# Mutational analysis of a minibinder against PurS

The target is bacterial PurS, a subunit of phosphoribosylformylglycinamidine synthase, an enzyme of purine biosynthesis. The site comprises a helix together with neighbouring strand and loop residues, and the 90-residue minibinder lies against it with two helices.

Target sequence: MKVRILVSFKDSVLDPQGQTVKNALHTMGYAAVKDVRQGKVFELDLEGATKKEAETLVPEIARRVLANPIIEKFDWEILKGRQGSSP

Starting binder sequence: NLKLKLLEKKAEREALKEVSEKAEQENADFINQLRRLAAKAEKAGDKKLARILKSAVKDGEINAKAFVKQQKALLKEIDEEIEELEEEHH

Here is the predicted structure of the unmutated complex.
């Protein structure tokens, strides 16, 4: 099973690179872009994990290792259609 | 349990410092990329693009200072909480 974990700053935290990108896009004439938030993506290969096991394991890994609980948040999803993985 | 709470706060402080320093470095790297692109645009004679990229560099430097200020304030709050817990634990 493959999962994707997105880690980004919490809404209350200044994202300096995101703000820099937003300002650059605005200056270039992309006025419709009102905000930019950058994130990190982790893709985990959970060999042999069930969906129920992933629902417990993934948030634990994200909270303990991948995302800082003070300034970061995370979302995750199971990657469908990547099961063309025969050995 | 005050001992567990103190250990957790000290761990939170170290983790916040590490994440903050990494975010500062990533933004600094991006700003340097913008500087290089601005110089390339200037050398190519694209004055409009060069001005846009130089403006983005300036904004990035402002954002970097604001981020440092916010992170210092968060660290100060955690240090105050640790100090309070240490006084209660004694």
């Amino acid at each position: 099973m493959k999962v994707r974990i997105l880690v980004s700053f919490k809404d209350s935290v200044l994202d300096p690179q995101g703000q820099t990108v937003k300002n650059a896009l605005h200056t270039m004439g992309y006025a419709a872009v009102k905000d930019v938030r950058q994130g990190k993506v982790f893709e985990l290969d959970l060999e042999g994990a069930t969906k129920k096991e992933a629902e417990t394991l993934v948030p634990e890994i994200a909270r303990r290792v991948l995302a800082n609980p003070i300034i970061e948040k995370f979302d995750w999803e199971i990657l469908k259609g990547r099961q063309g993985s025969s050995p | 349990n005050l001992k567990l709470k103190l250990l957790e706060k000290k761990a939170e402080r170290e983790a916040l410092k590490e994440v903050s320093e990494k975010a500062e470095q990533e933004n600094a790297d991006f700003i340097n990329q913008l500087r290089r692109l601005a110089a390339k645009a200037e050398k190519a004679g694209d004055k409009k693009l060069a001005r846009i990229l130089k403006s983005a560099v300036k904004d990035g430097e402002i954002n970097a200072k604001a981020f440092v200020k916010q992170q210092k304030a968060l660290l100060k709050e955690i240090d105050e909480e640790i100090e309070e817990l240490e006084e209660e634990h004694h």

All structures and binding outcomes here are computational predictions, and none has been measured. Each mutant is made from, and compared with, the best design so far, called the parent. Target residues are always marked as such, and all others belong to the binder.

## 1. E12G/E26Q

In the first helix, E12 rests against target I70, while E26 grazes target Q17 and Q38. The mutant is predicted to bind more weakly and is dropped. No reliable model of its complex emerges. Glycine removes a packing side chain and tends to destabilise helices, a plausible cause, although E26Q may contribute.

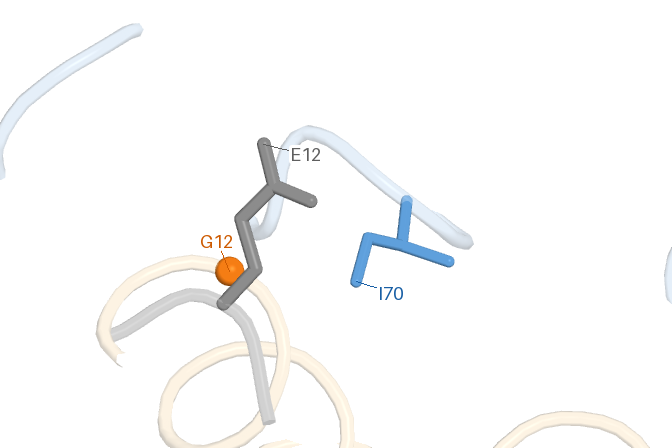
E12G near target I70, with the mutant laid onto the parent's pose (old side chain gray, new orange, target residues blue). Dashes in these pictures mark polar contacts in a single prediction; the description keeps to bonds found in a majority of the models.

## 2. N63L

N63, in the second helix, contacts target Q19 and hydrogen-bonds to target T20. Leucine brings a large predicted gain, and this mutant becomes the parent.

L63 gives up the hydrogen bond but packs against both target P16 and Q19, suggesting that a nonpolar side chain better suits the surface beside the proline ring. Elsewhere, E26 gains a backbone hydrogen bond with target Q17, and Q71 meets target I71. A56, D59 and F67 lose contact with target A24, N23 and L14, respectively.

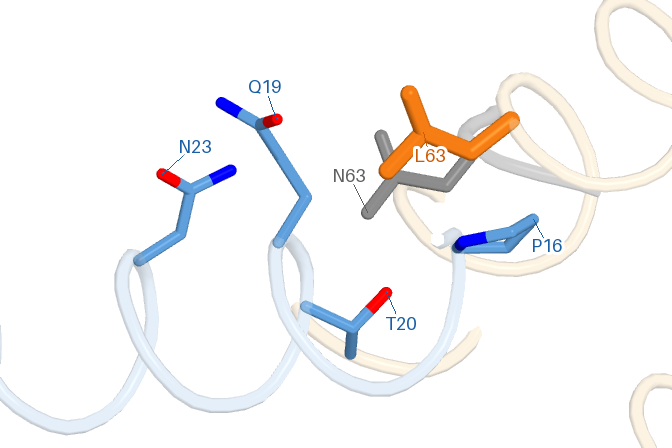
N63L with target P16, Q19, T20 and N23.

## 3. E12D/R51K

E12 lies against target I70, whereas R51, in the second helix, has no stable target contact. The result is a predicted loss, so the parent stays. D12 only brushes target N68 and I70, and K51 remains unengaged, although F67 regains target L14. Aspartate may be too short to pack as glutamate does, but its effect is not isolated.

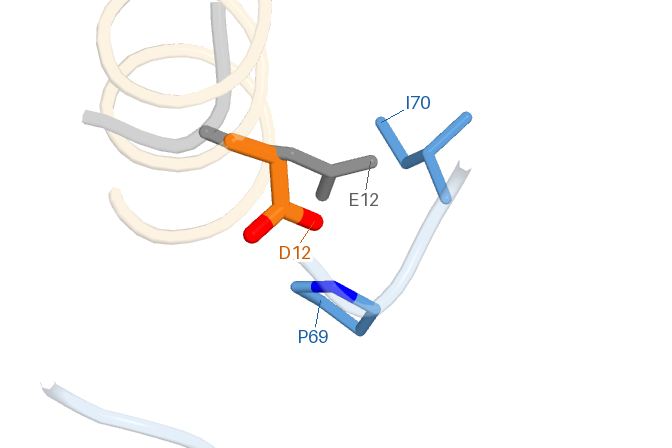
E12D beside target P69 and I70.

## 4. I52M/Q71F

Both positions are in the second helix, where I52 contacts target A24, T27 and M28, and Q71 contacts target I71. Predicted binding is much weaker, and the pair is discarded. The mutant cannot be placed confidently on the target, so contacts do not reveal which mutation is responsible.

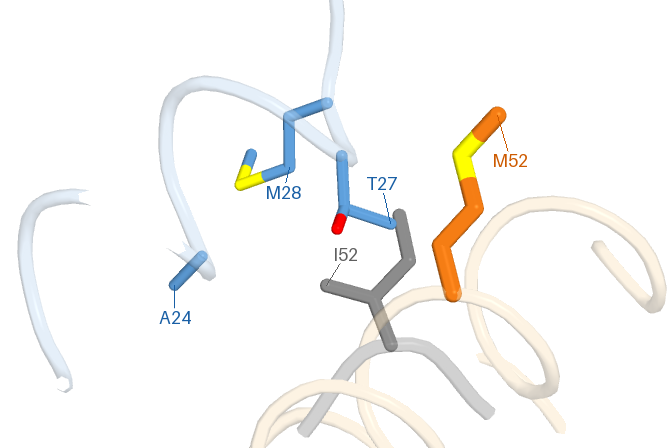
I52M with target A24, T27 and M28.

## 5. N27L/I52M

N27, in the first helix, touches target P16, and I52 sits against target A24, T27 and M28. A large predicted loss leaves the parent in place. Again there is no dependable pose. Suspicion falls on I52M, shared with mutant 4, but it is not tested alone.

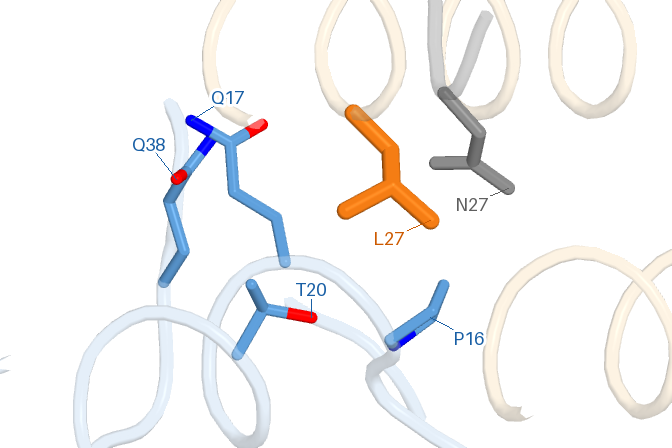
N27L among target P16, Q17, T20 and Q38.

## 6. K22E/I78V

K22, in the first helix, holds a positive charge near that of target K40, and I78, in the second, skims target I70. Predicted binding is essentially unchanged, and neither mutation is kept. E22 forms a salt bridge with target K40, V78 still skims target I70, and L63 and F67 pick up target L14. The new contacts bring no evident benefit, perhaps partly because pairing charges means displacing the water around them.

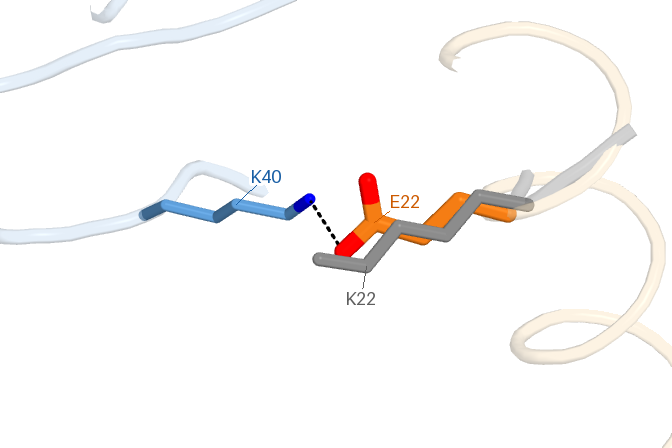
K22E next to target K40.

## 7. V19T/Q71M

V19, in the first helix, contacts target N68 and I71, and Q71 reaches target I71 from the second. This mutant is predicted to bind more tightly and becomes the parent. T19 and M71 keep the same partners. Flexible, nonpolar methionine may fit the target isoleucine better, while threonine keeps valine's shape and adds a hydroxyl near the target asparagine. Either could account for the gain.

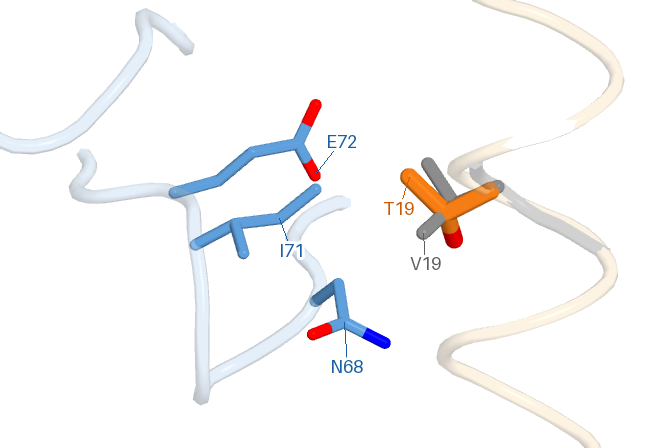
V19T with target N68, I71 and E72.

## 8. I52L/F67Y

In this parent, I52 touches target T27 and M28, and F67, also in the second helix, covers target F9, L14 and P16. The mutant is predicted to bind far more weakly and is set aside. L52 retains only target M28, Y67 loses target L14, and the parent's salt bridge from E26 to target K40 disappears. A hydroxyl may be unwelcome on this hydrophobic patch, or leucine's different branching may fit poorly.

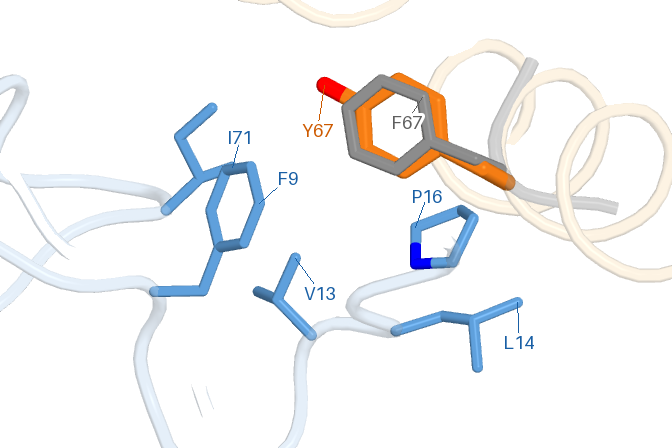
F67Y with target F9, V13, L14, P16 and I71.

## 9. A66Q

A66, in the second helix, makes only glancing contact with target L14. Predicted binding stays about level, and the parent is retained. Q66 engages that leucine no further, suggesting a peripheral position. The salt bridge from E26 to target K40 is lost without apparent cost.

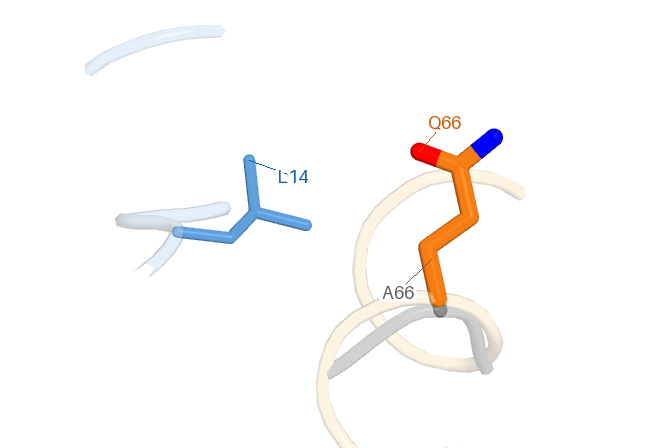
A66Q beside target L14.

## 10. G60A/K72E

In the second helix, G60 scarcely reaches target T20, and K72 has no lasting target contact. The pair gives a predicted gain and is carried forward. A60 now packs against target T20, while E72 stays out of contact. The added methyl group plausibly fills a small gap and steadies the helix, though the charge reversal could also contribute.

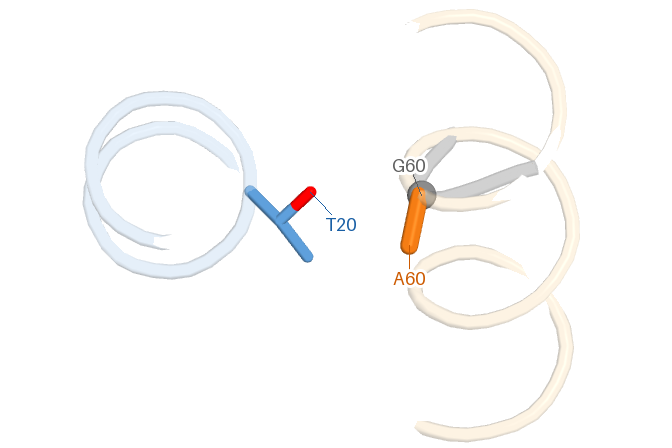
G60A next to target T20.

## 11. E12D/F30K

E12 contacts target I70, and F30, further along the first helix, spreads across target Q17, T20 and V21. The predicted loss is large, and both mutations are rejected. K30 makes no steady target contact, D12 only grazes target N68, P69 and I70, and E26 loses its salt bridge. Since mutant 3 also carries E12D and suffers less, losing the aromatic ring probably matters more.

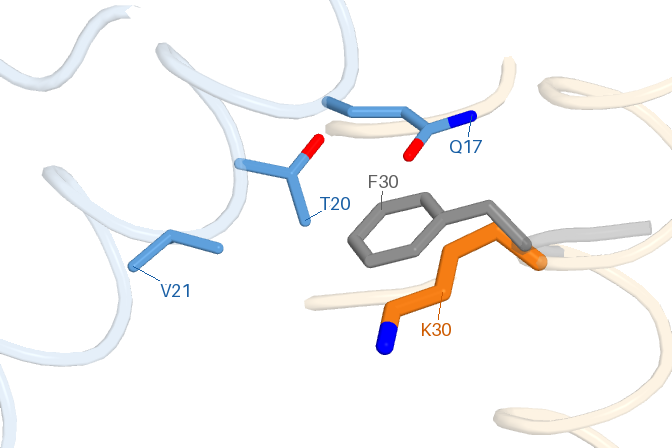
F30K with target Q17, T20 and V21.

## 12. F30T/F67M

F30 lies on target Q17, T20 and V21, and F67 on target F9, L14 and P16. Replacing both is predicted to weaken binding greatly, so the parent stands. The complex cannot be modelled with confidence. Removing two broad rings probably costs much nonpolar packing, but their shares cannot be separated.

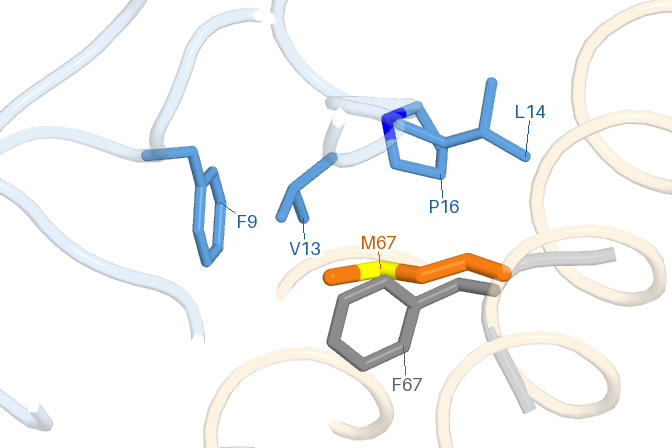
F67M with target F9, V13, L14 and P16.

## 13. N27I/A60K

N27 rests on target P16, and A60 on target T20. This combination is predicted to bind much more weakly and is not kept. Its placement is uncertain, leaving no contacts to interpret. Lysine may overcrowd a space that suits alanine, or isoleucine may be a poor substitute for the polar asparagine.

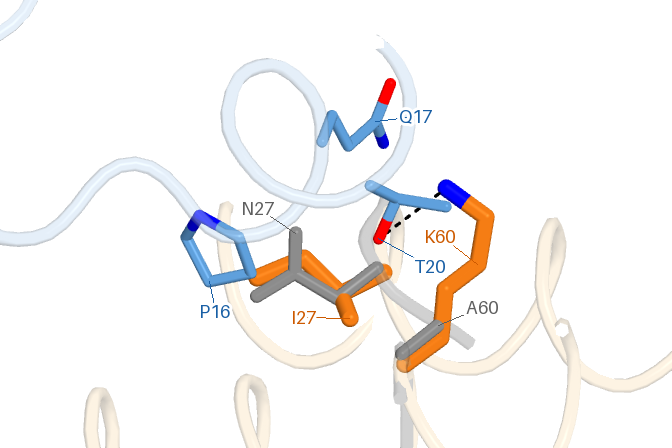
A60K and N27I near target P16, Q17 and T20.

## 14. I52V/D79S

I52 contacts target T27 and M28, while D79, late in the second helix, has no regular target partner. No appreciable change is predicted, and the parent remains. V52 keeps target M28 and trades target T27 for target A24, apparently an even exchange. S79 stays unengaged.

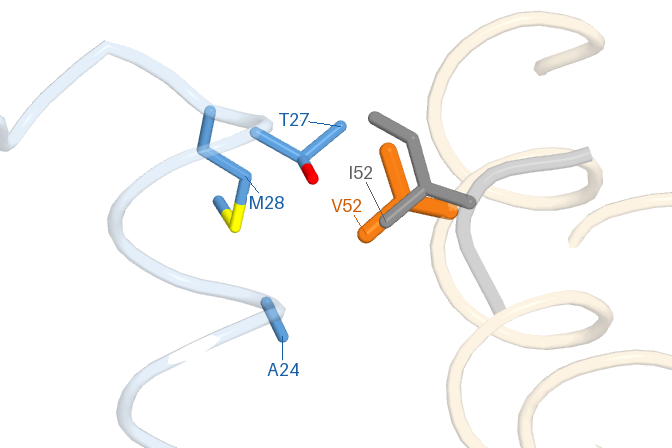
I52V with target A24, T27 and M28.

## 15. L16I/F30I

L16, in the first helix, packs against target I70 and I71, and F30 against target Q17, T20 and V21. The outcome is a large predicted loss, and the mutant is dropped. No trustworthy pose is obtained. Both replacements are hydrophobic, so shape, or isoleucine's lower helix propensity relative to leucine, may matter.

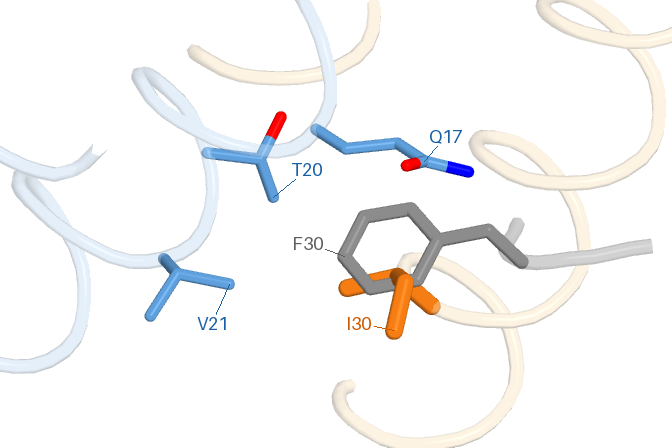
F30I beside target Q17, T20 and V21.

## 16. I52V

I52, which touches target T27 and M28, is here mutated alone. Predicted binding is comparable to that of the parent, which is retained. V52 again contacts target A24 and M28. Valine shares isoleucine's β-branching, which may be what this position prefers, although methionine and leucine appear only in double mutants.

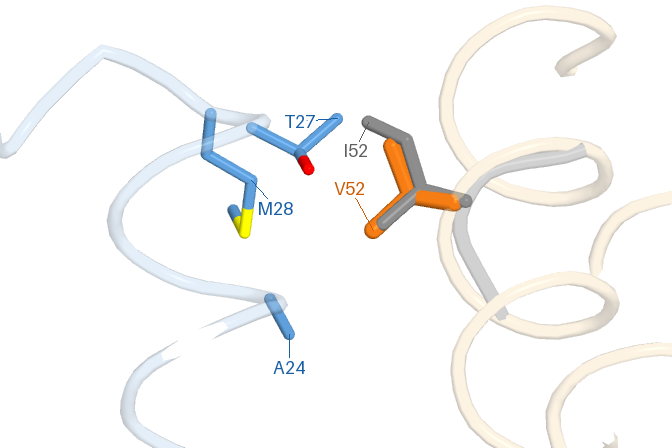
I52V near target A24, T27 and M28.

## 17. F30I/L63G

F30 covers target Q17, T20 and V21, and L63 covers target L14, P16 and Q19. Far weaker binding is predicted, and the parent is kept. I30 holds only target Q17, G63 just brushes target Q19, and E26 loses its hydrogen bond and salt bridge. N27 gains packing with target Q17 and a hydrogen bond to target T20, and A56 meets target A24. These additions apparently cannot replace the lost nonpolar packing, and glycine may also loosen the helix.

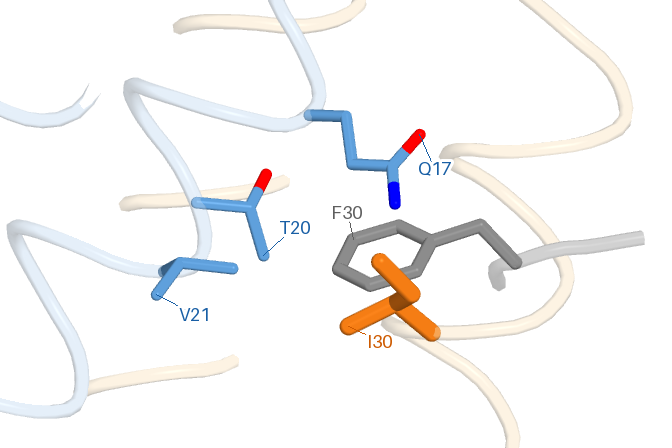
F30I with target Q17, T20 and V21.

## 18. A66Q

A66, which lightly touches target L14, is mutated again, now in the parent carrying G60A/K72E. The prediction is again neutral, and the mutation is not adopted. Q66 still only grazes target L14, consistent with a position at the rim of the interface.

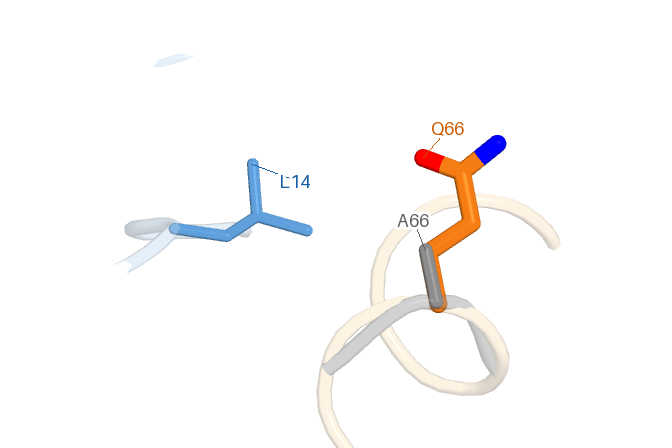
A66Q next to target L14.

## The best design and what PurS favors

The best design is mutant 10, which carries V19T/G60A/N63L/Q71M/K72E. It is predicted to bind far more tightly than the starting binder, and its interface is modelled with confidence.

Final binder sequence: NLKLKLLEKKAEREALKETSEKAEQENADFINQLRRLAAKAEKAGDKKLARILKSAVKDAEILAKAFVKQMEALLKEIDEEIEELEEEHH

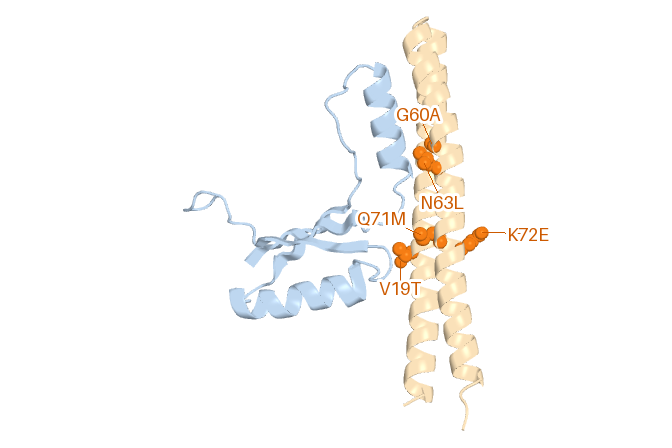
The final complex, with the target pale blue, the binder pale orange and side chains that differ from the start as orange spheres.

The predictions favor a nonpolar core of F30 on target Q17, T20 and V21, L63 on target L14, P16 and Q19, and F67 on target F9, L14 and P16. Only L63 has an isolated predicted gain. The case for the phenylalanines rests on double mutants, all with large predicted losses.

Around this core, the predictions favor a small alanine at position 60 against target T20, and isoleucine or valine at 52 against target M28. E12, L16, T19 and M71 cover the target loop bearing N68, I70 and I71, where reach and nonpolar surface appear useful. N27 rests on target P16, and Q70, never mutated, hydrogen-bonds to the backbone of target S12 and L14.

Salt bridges to target K40 and glutamine at position 66 make little predicted difference. Judging from paired mutations, the changes to avoid are replacing F30 or F67, shortening E12 or L63, and introducing isoleucine at 16, leucine or isoleucine at 27, methionine or leucine at 52, lysine at 60 or phenylalanine at 71.